The target was a putative acetyltransferase from bacteria.

Target sequence: MKIRPYRETDTEALALLFTRAVHGLAGRDYDERQLKAWAPQPPDLDFWGTRLTTVRTLVAEENSEPVGFISYEQNGHIDLLYASPQSARQGVASALYRETEALLLSSGIRELFTEASTVARPFFESRGFQVTEEQRVELHGITFRRFGMRKVIAGHGE

Starting binder sequence: MEITAEEALRRLRAAGVRNYPYIRRIVEEMKAGLRDPRRMIFLIRLRNGKRFRFRIERVDPGTNEVRVTFEEL

Predicted complex (target, then binder):
């Protein structure tokens, strides 16, 4: 597995990866209306091109195929973190997160934060994040829970 | 009363909401024409018990300003 910066030629693959990952949650924590609102089909590639280039994006790939990505801002905000549901390799999300944490720490960031979905919350808790806010987002009667989460990453200094 | 999304985000920050970047991103996408300006409501609850409602009302067609109502509950 190789982690590298996003290239504009990745846009369609990552949009499809995101869309498949979200719709793979069907029959678990989300109904079809929620999944369609979260990940419209087909994905809008102009939207994704802008979303992935206006922040920092890292791509995990195996056998020259994207298997996950993370997007983040240089202020410590983790925007998106997604791994392919078809990948047999575990730990893609952990590897992407670990690389991002290291990069932000080396740039002087002392605290990370994100707005996690219900299904993403346990991952971030296992990485040491704590819930500091609860948010509900409503669109046309369709409601999503999100959790504002934060982690201090600079705690050891002499 | 409707105010700009930028002013409402400023008020959210002043009230101690730290995880506002998701809301900011949605506002920026609406301003850029990349997201449907349909109404969205964000209900935010802090650990200290304070609660807020941030409701997107519309995008001004002449200025591209996102207009919102914002209130502490």
């Amino acid at each position: 597995m190789k982690i590298r910066p996003y290239r504009e030629t990745d846009t369609e693959a990552l949009a499809l990866l995101f869309t498949r990952a979200v719709h793979g949650l069907a029959g678990r924590d989300y109904d079809e209306r929620q999944l369609k609102a979260w990940a419209p089909q087909p994905p809008d590639l102009d939207f994704w091109g802008t979303r992935l280039t206006t922040v920092r994006t890292l791509v995990a790939e195996e056998n020259s195929e994207p298997v996950g990505f993370i997007s983040y801002e240089q202020n410590g905000h983790i925007d998106l973190l997604y791994a392919s549901p078809q990948s047999a390799r575990q730990g893609v999300a952990s590897a992407l997160y670990r690389e991002t944490e290291a990069l932000l720490l080396s740039s002087g960031i002392r605290e990370l934060f994100t707005e996690a979905s219900t299904v993403a919350r346990p991952f971030f808790e296992s990485r040491g994040f704590q819930v500091t806010e609860e948010q509900r987002v409503e669109l046309h009667g369709i409601t999503f829970r999100r959790f504002g989460m934060r982690k201090v990453i600079a705690g050891h200094g002499e | 009363m409707e105010i700009t999304a930028e002013e409402a985000l400023r008020r959210l920050r002043a009230a101690g909401v730290r995880n506002y970047p998701y809301i900011r991103r949605i506002v920026e996408e609406m301003k850029a024409g990349l997201r449907d300006p349909r109404r969205m409501i964000f209900l935010i609850r802090l650990r200290n018990g304070k609660r807020f409602r941030f409701r997107i009302e519309r995008v001004d067609p002449g200025t591209n300003e996102v207009r919102v109502t914002f209130e502490e509950l």

Every structure and binding outcome described here was predicted by computation, and none was measured.

## Mutant 1: L43E

The L43E substitution was predicted to be beneficial relative to the starting design, which served as the initial reference. Leu43, in the binder's first strand, had formed a backbone hydrogen bond with target Arg136 and rested against that residue. Glutamate kept the bond but gave up the packing. A negative charge may suit the surroundings of the arginine, although no salt bridge appeared and several contacts shifted elsewhere. This mutant became the reference.

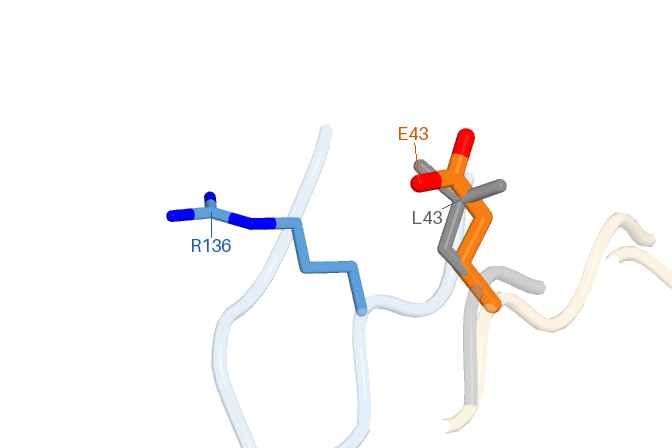
L43E beside target Arg136, with the old side chain in gray, the new one in orange and the target in blue. In every panel, a dashed line is a polar contact in that particular model; a bond that most other predictions lack is treated as absent in the text.

## Mutant 2: L34Y

Predicted binding after L34Y was weaker, and the reference was retained. The binder's loop residue Leu34 had only grazed target Thr50 and Thr54, whereas tyrosine settled against Thr50. Binder Glu29 gained a salt bridge to target Arg51, but binder Arg25 and Ile44 lost their packing with target Glu73 and Glu133, respectively. Accommodating the larger ring may have shifted the binder at the expense of more useful contacts.

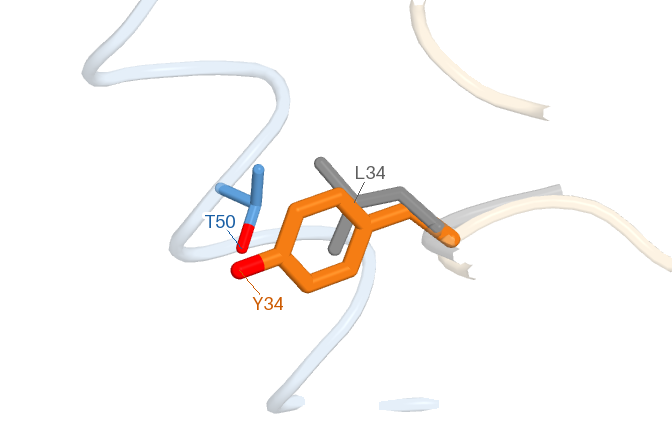
L34Y near target Thr50, with the earlier binder superimposed on the new pose.

## Mutant 3: R25A

For the R25A mutant, the computed affinity declined. Arg25 had reached from the binder's second helix to form salt bridges with target Glu73 and Asp79. Alanine, short and uncharged, made no lasting contact with the target, so the loss of charge pairing at this acidic patch was the likely cause. Arginine was kept.

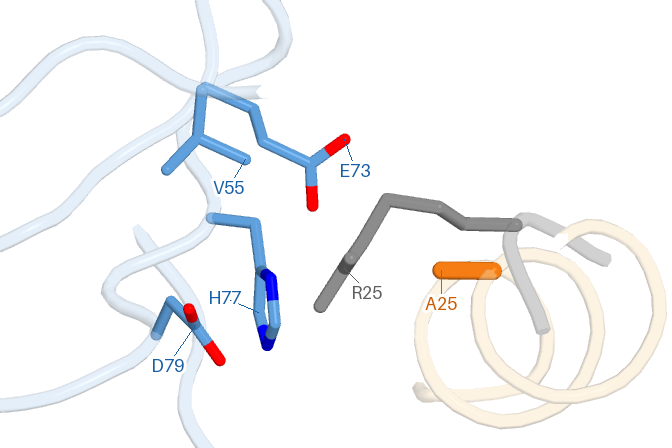
R25A with target Val55, Glu73, His77 and Asp79.

## Mutant 4: R18Q

Under R18Q, the modelled affinity hardly moved, and the reference stood. Glutamine at this binder loop position preserved the packing against target Thr132 and Arg150 and the backbone hydrogen bonds to Glu133 and Arg150. It lost the salt bridge to target Glu111, but also removed a positive charge from beside Arg150. The lost attraction and the relieved repulsion may have roughly cancelled.

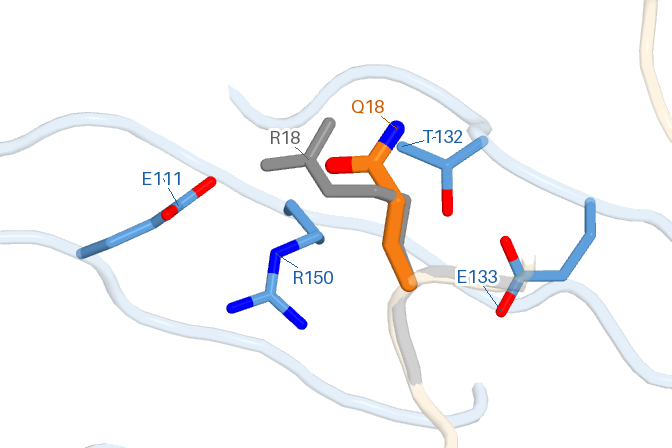
R18Q among target Glu111, Thr132, Glu133 and Arg150.

## Mutant 5: I41E

The I41E substitution was predicted to be highly detrimental and was discarded. Ile41, in the binder's first strand, had lain against target Glu138 while their backbones shared a hydrogen bond. The mutant could not be placed reliably on the target, so its contacts were unknown. Repulsion between the new glutamate and Glu138 may have disrupted the strand pairing, in contrast to binder position 43, where glutamate faced an arginine.

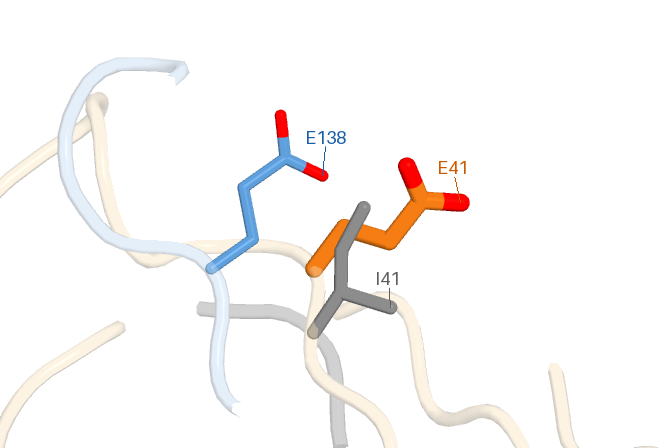
I41E beside target Glu138, with the mutant superimposed on the reference pose.

## Mutant 6: V17N

Binding after V17N was expected to be weaker, so valine stayed. Val17, in a binder loop, had made only marginal contact with target Glu133. Asparagine formed a hydrogen bond to that residue, but the neighbouring binder residues Arg18 and Asn19 lost their backbone hydrogen bonds to it. The new polar contact appeared to displace a better arrangement of the loop.

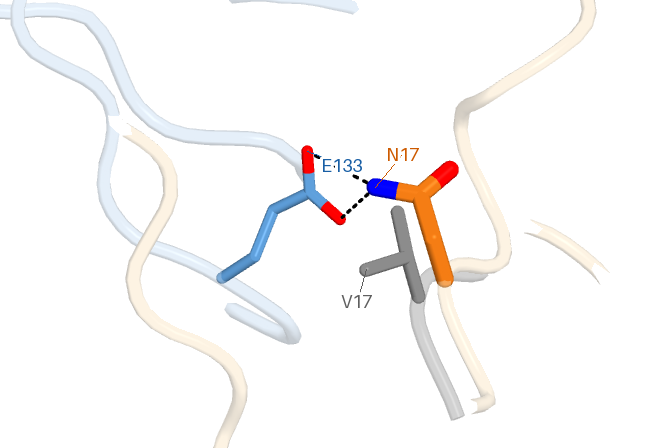
V17N next to target Glu133.

## Mutant 7: L34Q

For the L34Q mutant, the predicted affinity held about steady, and the substitution was not adopted. Leucine had brushed target Thr50 and Thr54, and glutamine remained in light contact with Thr50 without altering contacts elsewhere. Together with L34Y, this suggested that the binder loop accepted a flexible polar side chain here more readily than a bulky ring.

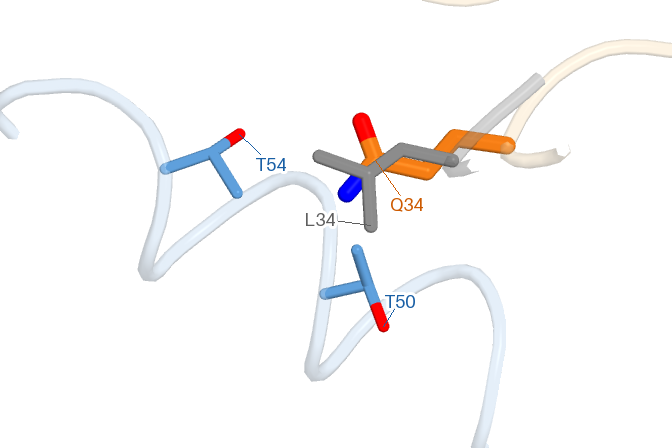
L34Q with target Thr50 and Thr54.

## Mutant 8: L46N

Under L46N, the computed affinity moved sharply downward, and the reference was unchanged. Leu46, in the binder's first strand, had scarcely reached target Glu133, and asparagine made similarly faint contact with Thr132 and Glu133. Gains and losses elsewhere were mixed, so the contacts did not explain the size of the drop. Leucine may instead have supported the binder's own fold, a role for which a small polar residue is poorly suited.

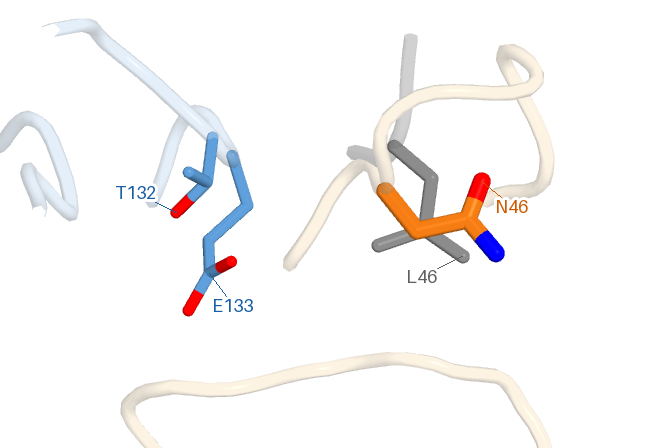
L46N near target Thr132 and Glu133.

## Mutant 9: L46F

The prediction for L46F was strongly detrimental, and leucine again stayed. The binder's Leu46 had little direct contact to lose, only a light touch on target Glu133, yet phenylalanine left the complex without a dependable pose. Hydrophobicity alone was evidently insufficient. With both an amide and an aromatic ring disfavored, the position probably required the aliphatic shape of leucine.

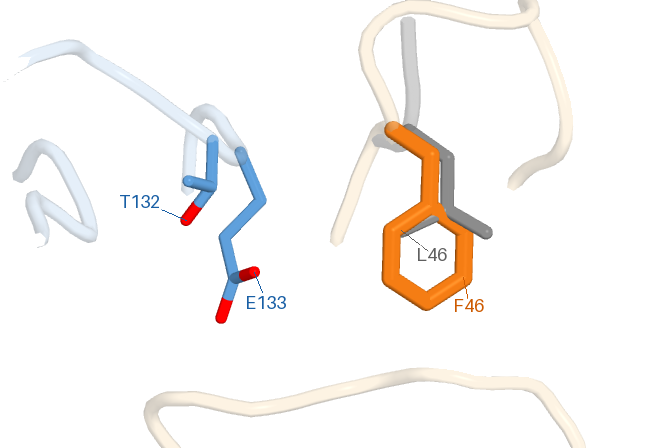
L46F with target Thr132 and Glu133.

## Mutant 10: R45Q

Modelled binding after R45Q was about the same, leaving the reference in place. Arg45, in the binder's first strand, had engaged target Glu134 through a backbone hydrogen bond and a salt bridge. Glutamine retained only the backbone bond. Strand pairing therefore seemed to matter more than the charge pair, perhaps because water competes effectively with salt bridges at a protein's surface.

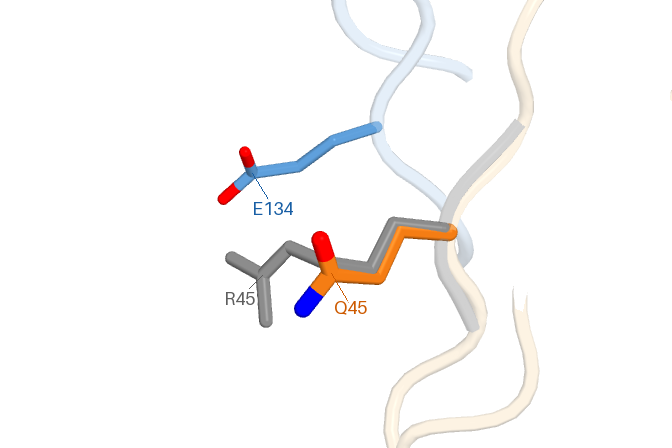
R45Q opposite target Glu134.

## Mutant 11: N19Q

For the N19Q mutant, the predicted affinity improved. The binder's loop residue Asn19 had nestled against target Phe113, Glu133 and Gly148, with hydrogen bonds to Glu115, Arg150 and the backbone of Thr114. Glutamine kept all of these, although the residue's backbone bond to Glu133 was lost, as was the packing of binder Arg18 against target Thr132. No added contact explained the gain, but the extra methylene may have let the amide meet its partners with better geometry. This mutant became the reference.

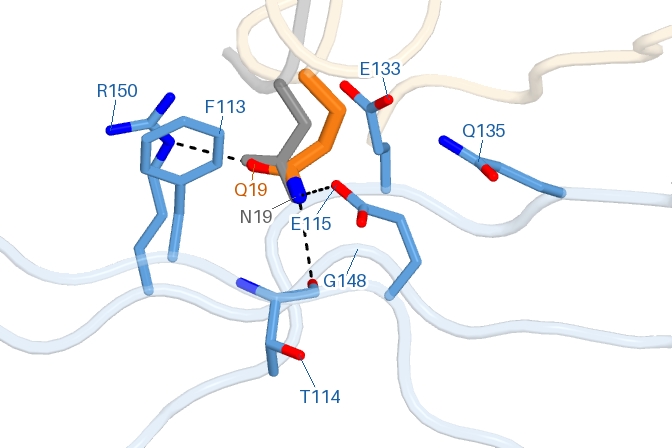
N19Q surrounded by target Phe113, Thr114, Glu115, Glu133, Gln135, Gly148 and Arg150.

## Mutant 12: V17K and Q19Y

Under V17K and Q19Y together, the expected affinity fell steeply, and neither was carried forward. In the reference, binder Val17 had skimmed target Glu133, while Gln19 in the same loop had hydrogen bonded to target Thr114, Glu115 and Arg150. No trustworthy pose emerged for the mutant. Tyrosine may have been too large for the site and unable to reproduce the amide's bonds, but its effect could not be separated from that of the lysine.

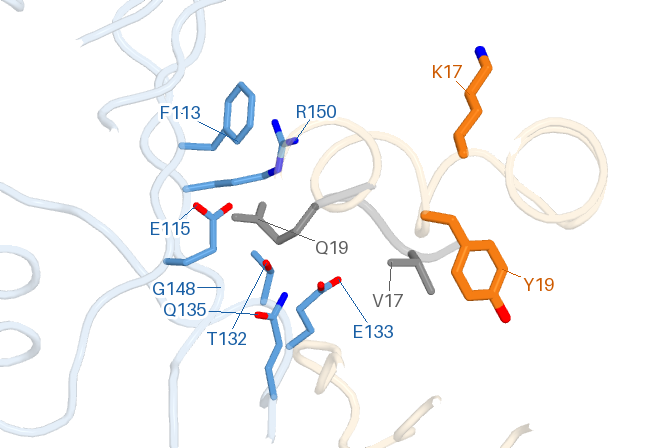
V17K and Q19Y superimposed on the reference pose, near target Phe113, Glu115, Glu133 and Arg150.

## Mutant 13: P37E and R47L

The combination of P37E and R47L was computed to be beneficial. Both positions lay in loops flanking the binder's first strand. Pro37 had made no persistent target contact, whereas glutamate leaned against target His140. Leu47 exchanged the arginine's hydrogen bond to the backbone of target Val131 for packing against Thr132. Binder Arg39 also gained a salt bridge to target Glu138, while binder Tyr22 lost a hydrogen bond to target Arg146. Added contact at both ends of the strand plausibly helped, though neither substitution could be credited alone. Both entered the new reference.

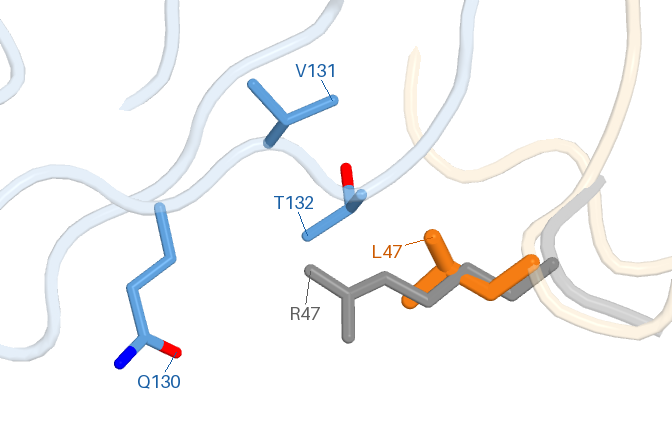
R47L with target Gln130, Val131 and Thr132.

## Mutant 14: I44Y

Predicted binding after I44Y was weaker, and isoleucine was retained. In the binder's first strand, Ile44 had sat against target Glu133, whereas tyrosine contacted Gln135 instead. Binder Gln19 and Tyr22 gained hydrogen bonds to target Glu133 and Arg146, respectively, so the contacts gave no clear reason for the decline. The compact, branched isoleucine may simply have fitted the space better.

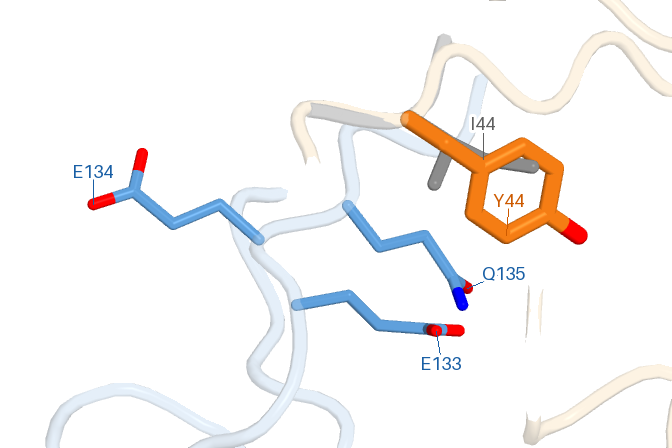
I44Y alongside target Glu133, Glu134 and Gln135.

## Mutant 15: Y22K

For the Y22K mutant, the modelled affinity was essentially unchanged, and so the reference stood. Lysine in the binder's second helix maintained the packing that tyrosine had made with target His77 and Glu115. It added a salt bridge to target Asp79 but also brought its positive charge near target Arg51. These effects may have offset each other, and the aromatic ring appeared dispensable.

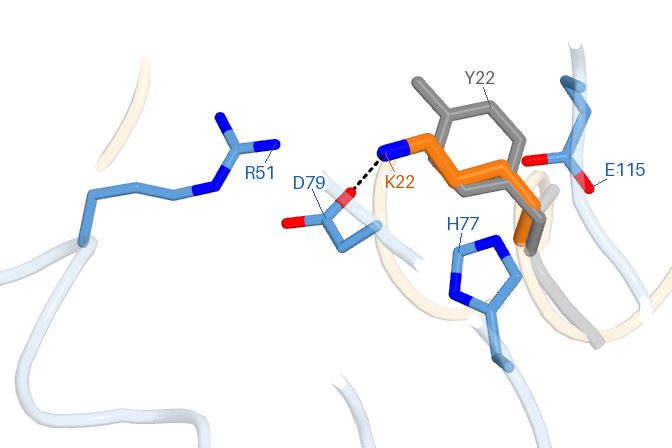
Y22K among target Arg51, His77, Asp79 and Glu115.

## Mutant 16: F42A

Under F42A, the computed affinity dropped substantially, and the mutant was set aside. Phe42, in the binder's first strand, had pressed against target Val137, whereas alanine only just reached Arg136 and Val137. Binder Met40 picked up contact with Val137, and binder Arg25 lost its packing with target Glu73. Removing the ring probably left a hydrophobic gap that methionine could not adequately fill.

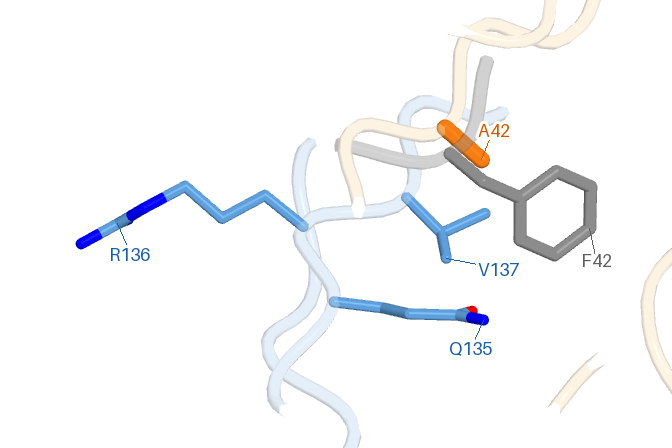
F42A with target Gln135, Arg136 and Val137.

## Mutant 17: R25Y and E43L

The pairing of R25Y and E43L was predicted to be detrimental, and neither was kept. Tyrosine in the binder's second helix lost the salt bridges to target Glu73 and Asp79, making only glancing contact with Thr54, Val55 and Glu73. On the binder strand, Leu43 restored the original packing against target Arg136 and kept the backbone bond. Both substitutions may have contributed, since removing Arg25 and having leucine at position 43 had each been less favorable before.

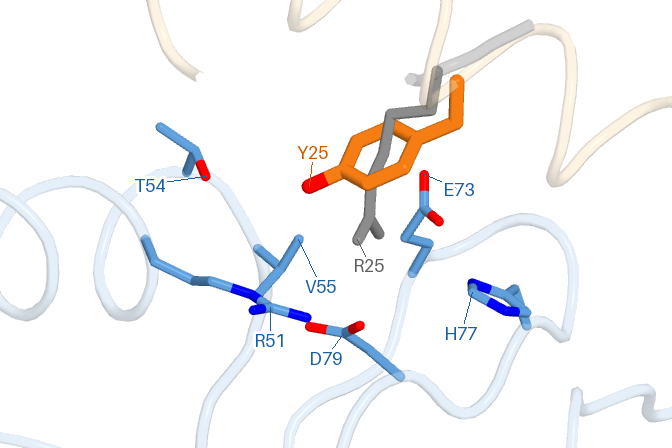
R25Y with target Arg51, Thr54, Val55, Glu73, His77 and Asp79.

## Mutant 18: L47N

Binding after L47N was expected to be much the same, so leucine remained. Asparagine in this binder loop stayed against target Thr132 and added a hydrogen bond to the backbone of Val131, as the original arginine had made. The extra bond brought no evident advantage, possibly because it merely replaced hydrogen bonding to water.

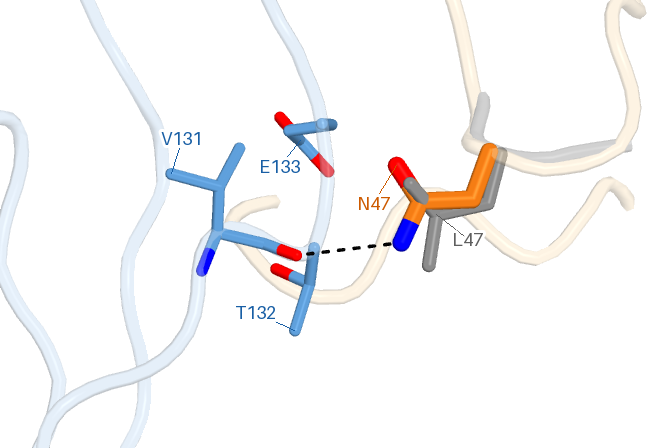
L47N beside target Val131, Thr132 and Glu133.

## Mutant 19: R25E

For the R25E mutant, the predicted affinity declined severely, and the reference was retained. Glutamate in the binder's second helix lost the salt bridges to target Glu73 and Asp79 and found no stable partner. Binder Pro21 also lost its packing with target Phe113, although binder Gln19 gained a hydrogen bond to the backbone of target Met149. The drop was larger than that seen with alanine, consistent with repulsion from the acidic patch adding to the lost attraction.

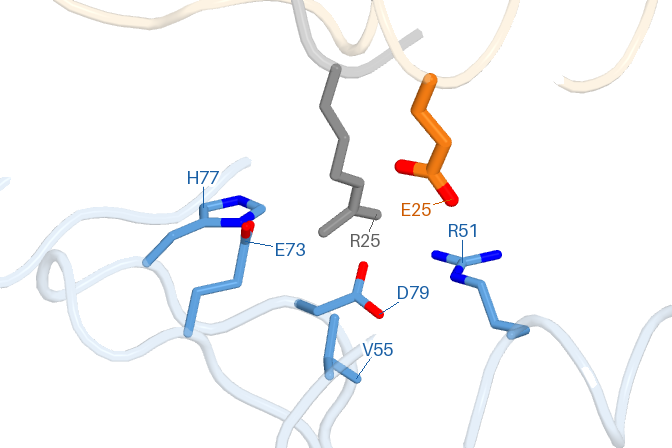
R25E with target Arg51, Val55, Glu73, His77 and Asp79.

## Final design and target preferences

The best design overall was mutant 13, which carried N19Q, P37E, L43E and R47L. It was predicted to bind far better than the starting design, and its interface was modelled with confidence.

Final binder sequence: MEITAEEALRRLRAAGVRQYPYIRRIVEEMKAGLRDERRMIFEIRLLNGKRFRFRIERVDPGTNEVRVTFEEL

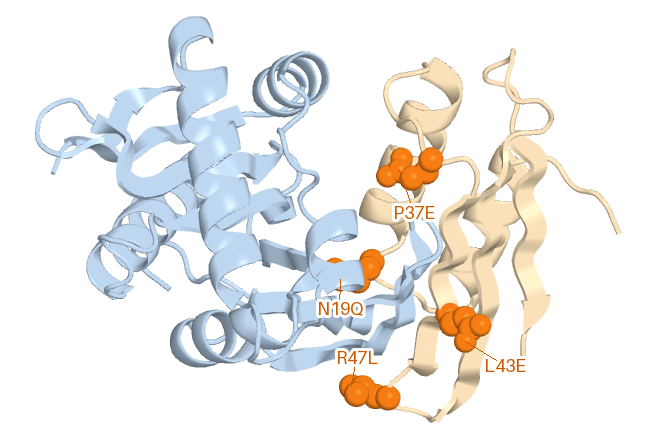
The whole final complex, with the target in pale blue, the binder in pale orange and the side chains that differ from the start as orange spheres.

The predictions favored a binder strand whose residues 41, 43 and 45 paired through the backbone with target Glu138, Arg136 and Glu134. Along it, they preferred isoleucine to glutamate at 41, a large hydrophobic side chain at 42 against target Val137, glutamate at 43, isoleucine to tyrosine at 44, and leucine at 46. Away from the strand, they favored glutamine at binder position 19, hydrogen bonded to target Thr114, Glu115 and Arg150, and positively charged arginine at 25, paired with target Glu73 and Asp79. Binder Glu37 and Leu47 were favored as a pair.

The modelled binder tolerated glutamine at 18, 34 or 45, lysine at 22 and asparagine at 47, so not every salt bridge or hydrogen bond mattered equally. The predictions weighed most heavily against acidic residues at binder positions 25 and 41, which faced acidic target residues, and against truncating Phe42, replacing Leu46 with asparagine or phenylalanine, or combining V17K with Q19Y. They also disfavored asparagine at 17 and tyrosine at 34 or 44, where new contacts came at the cost of existing ones.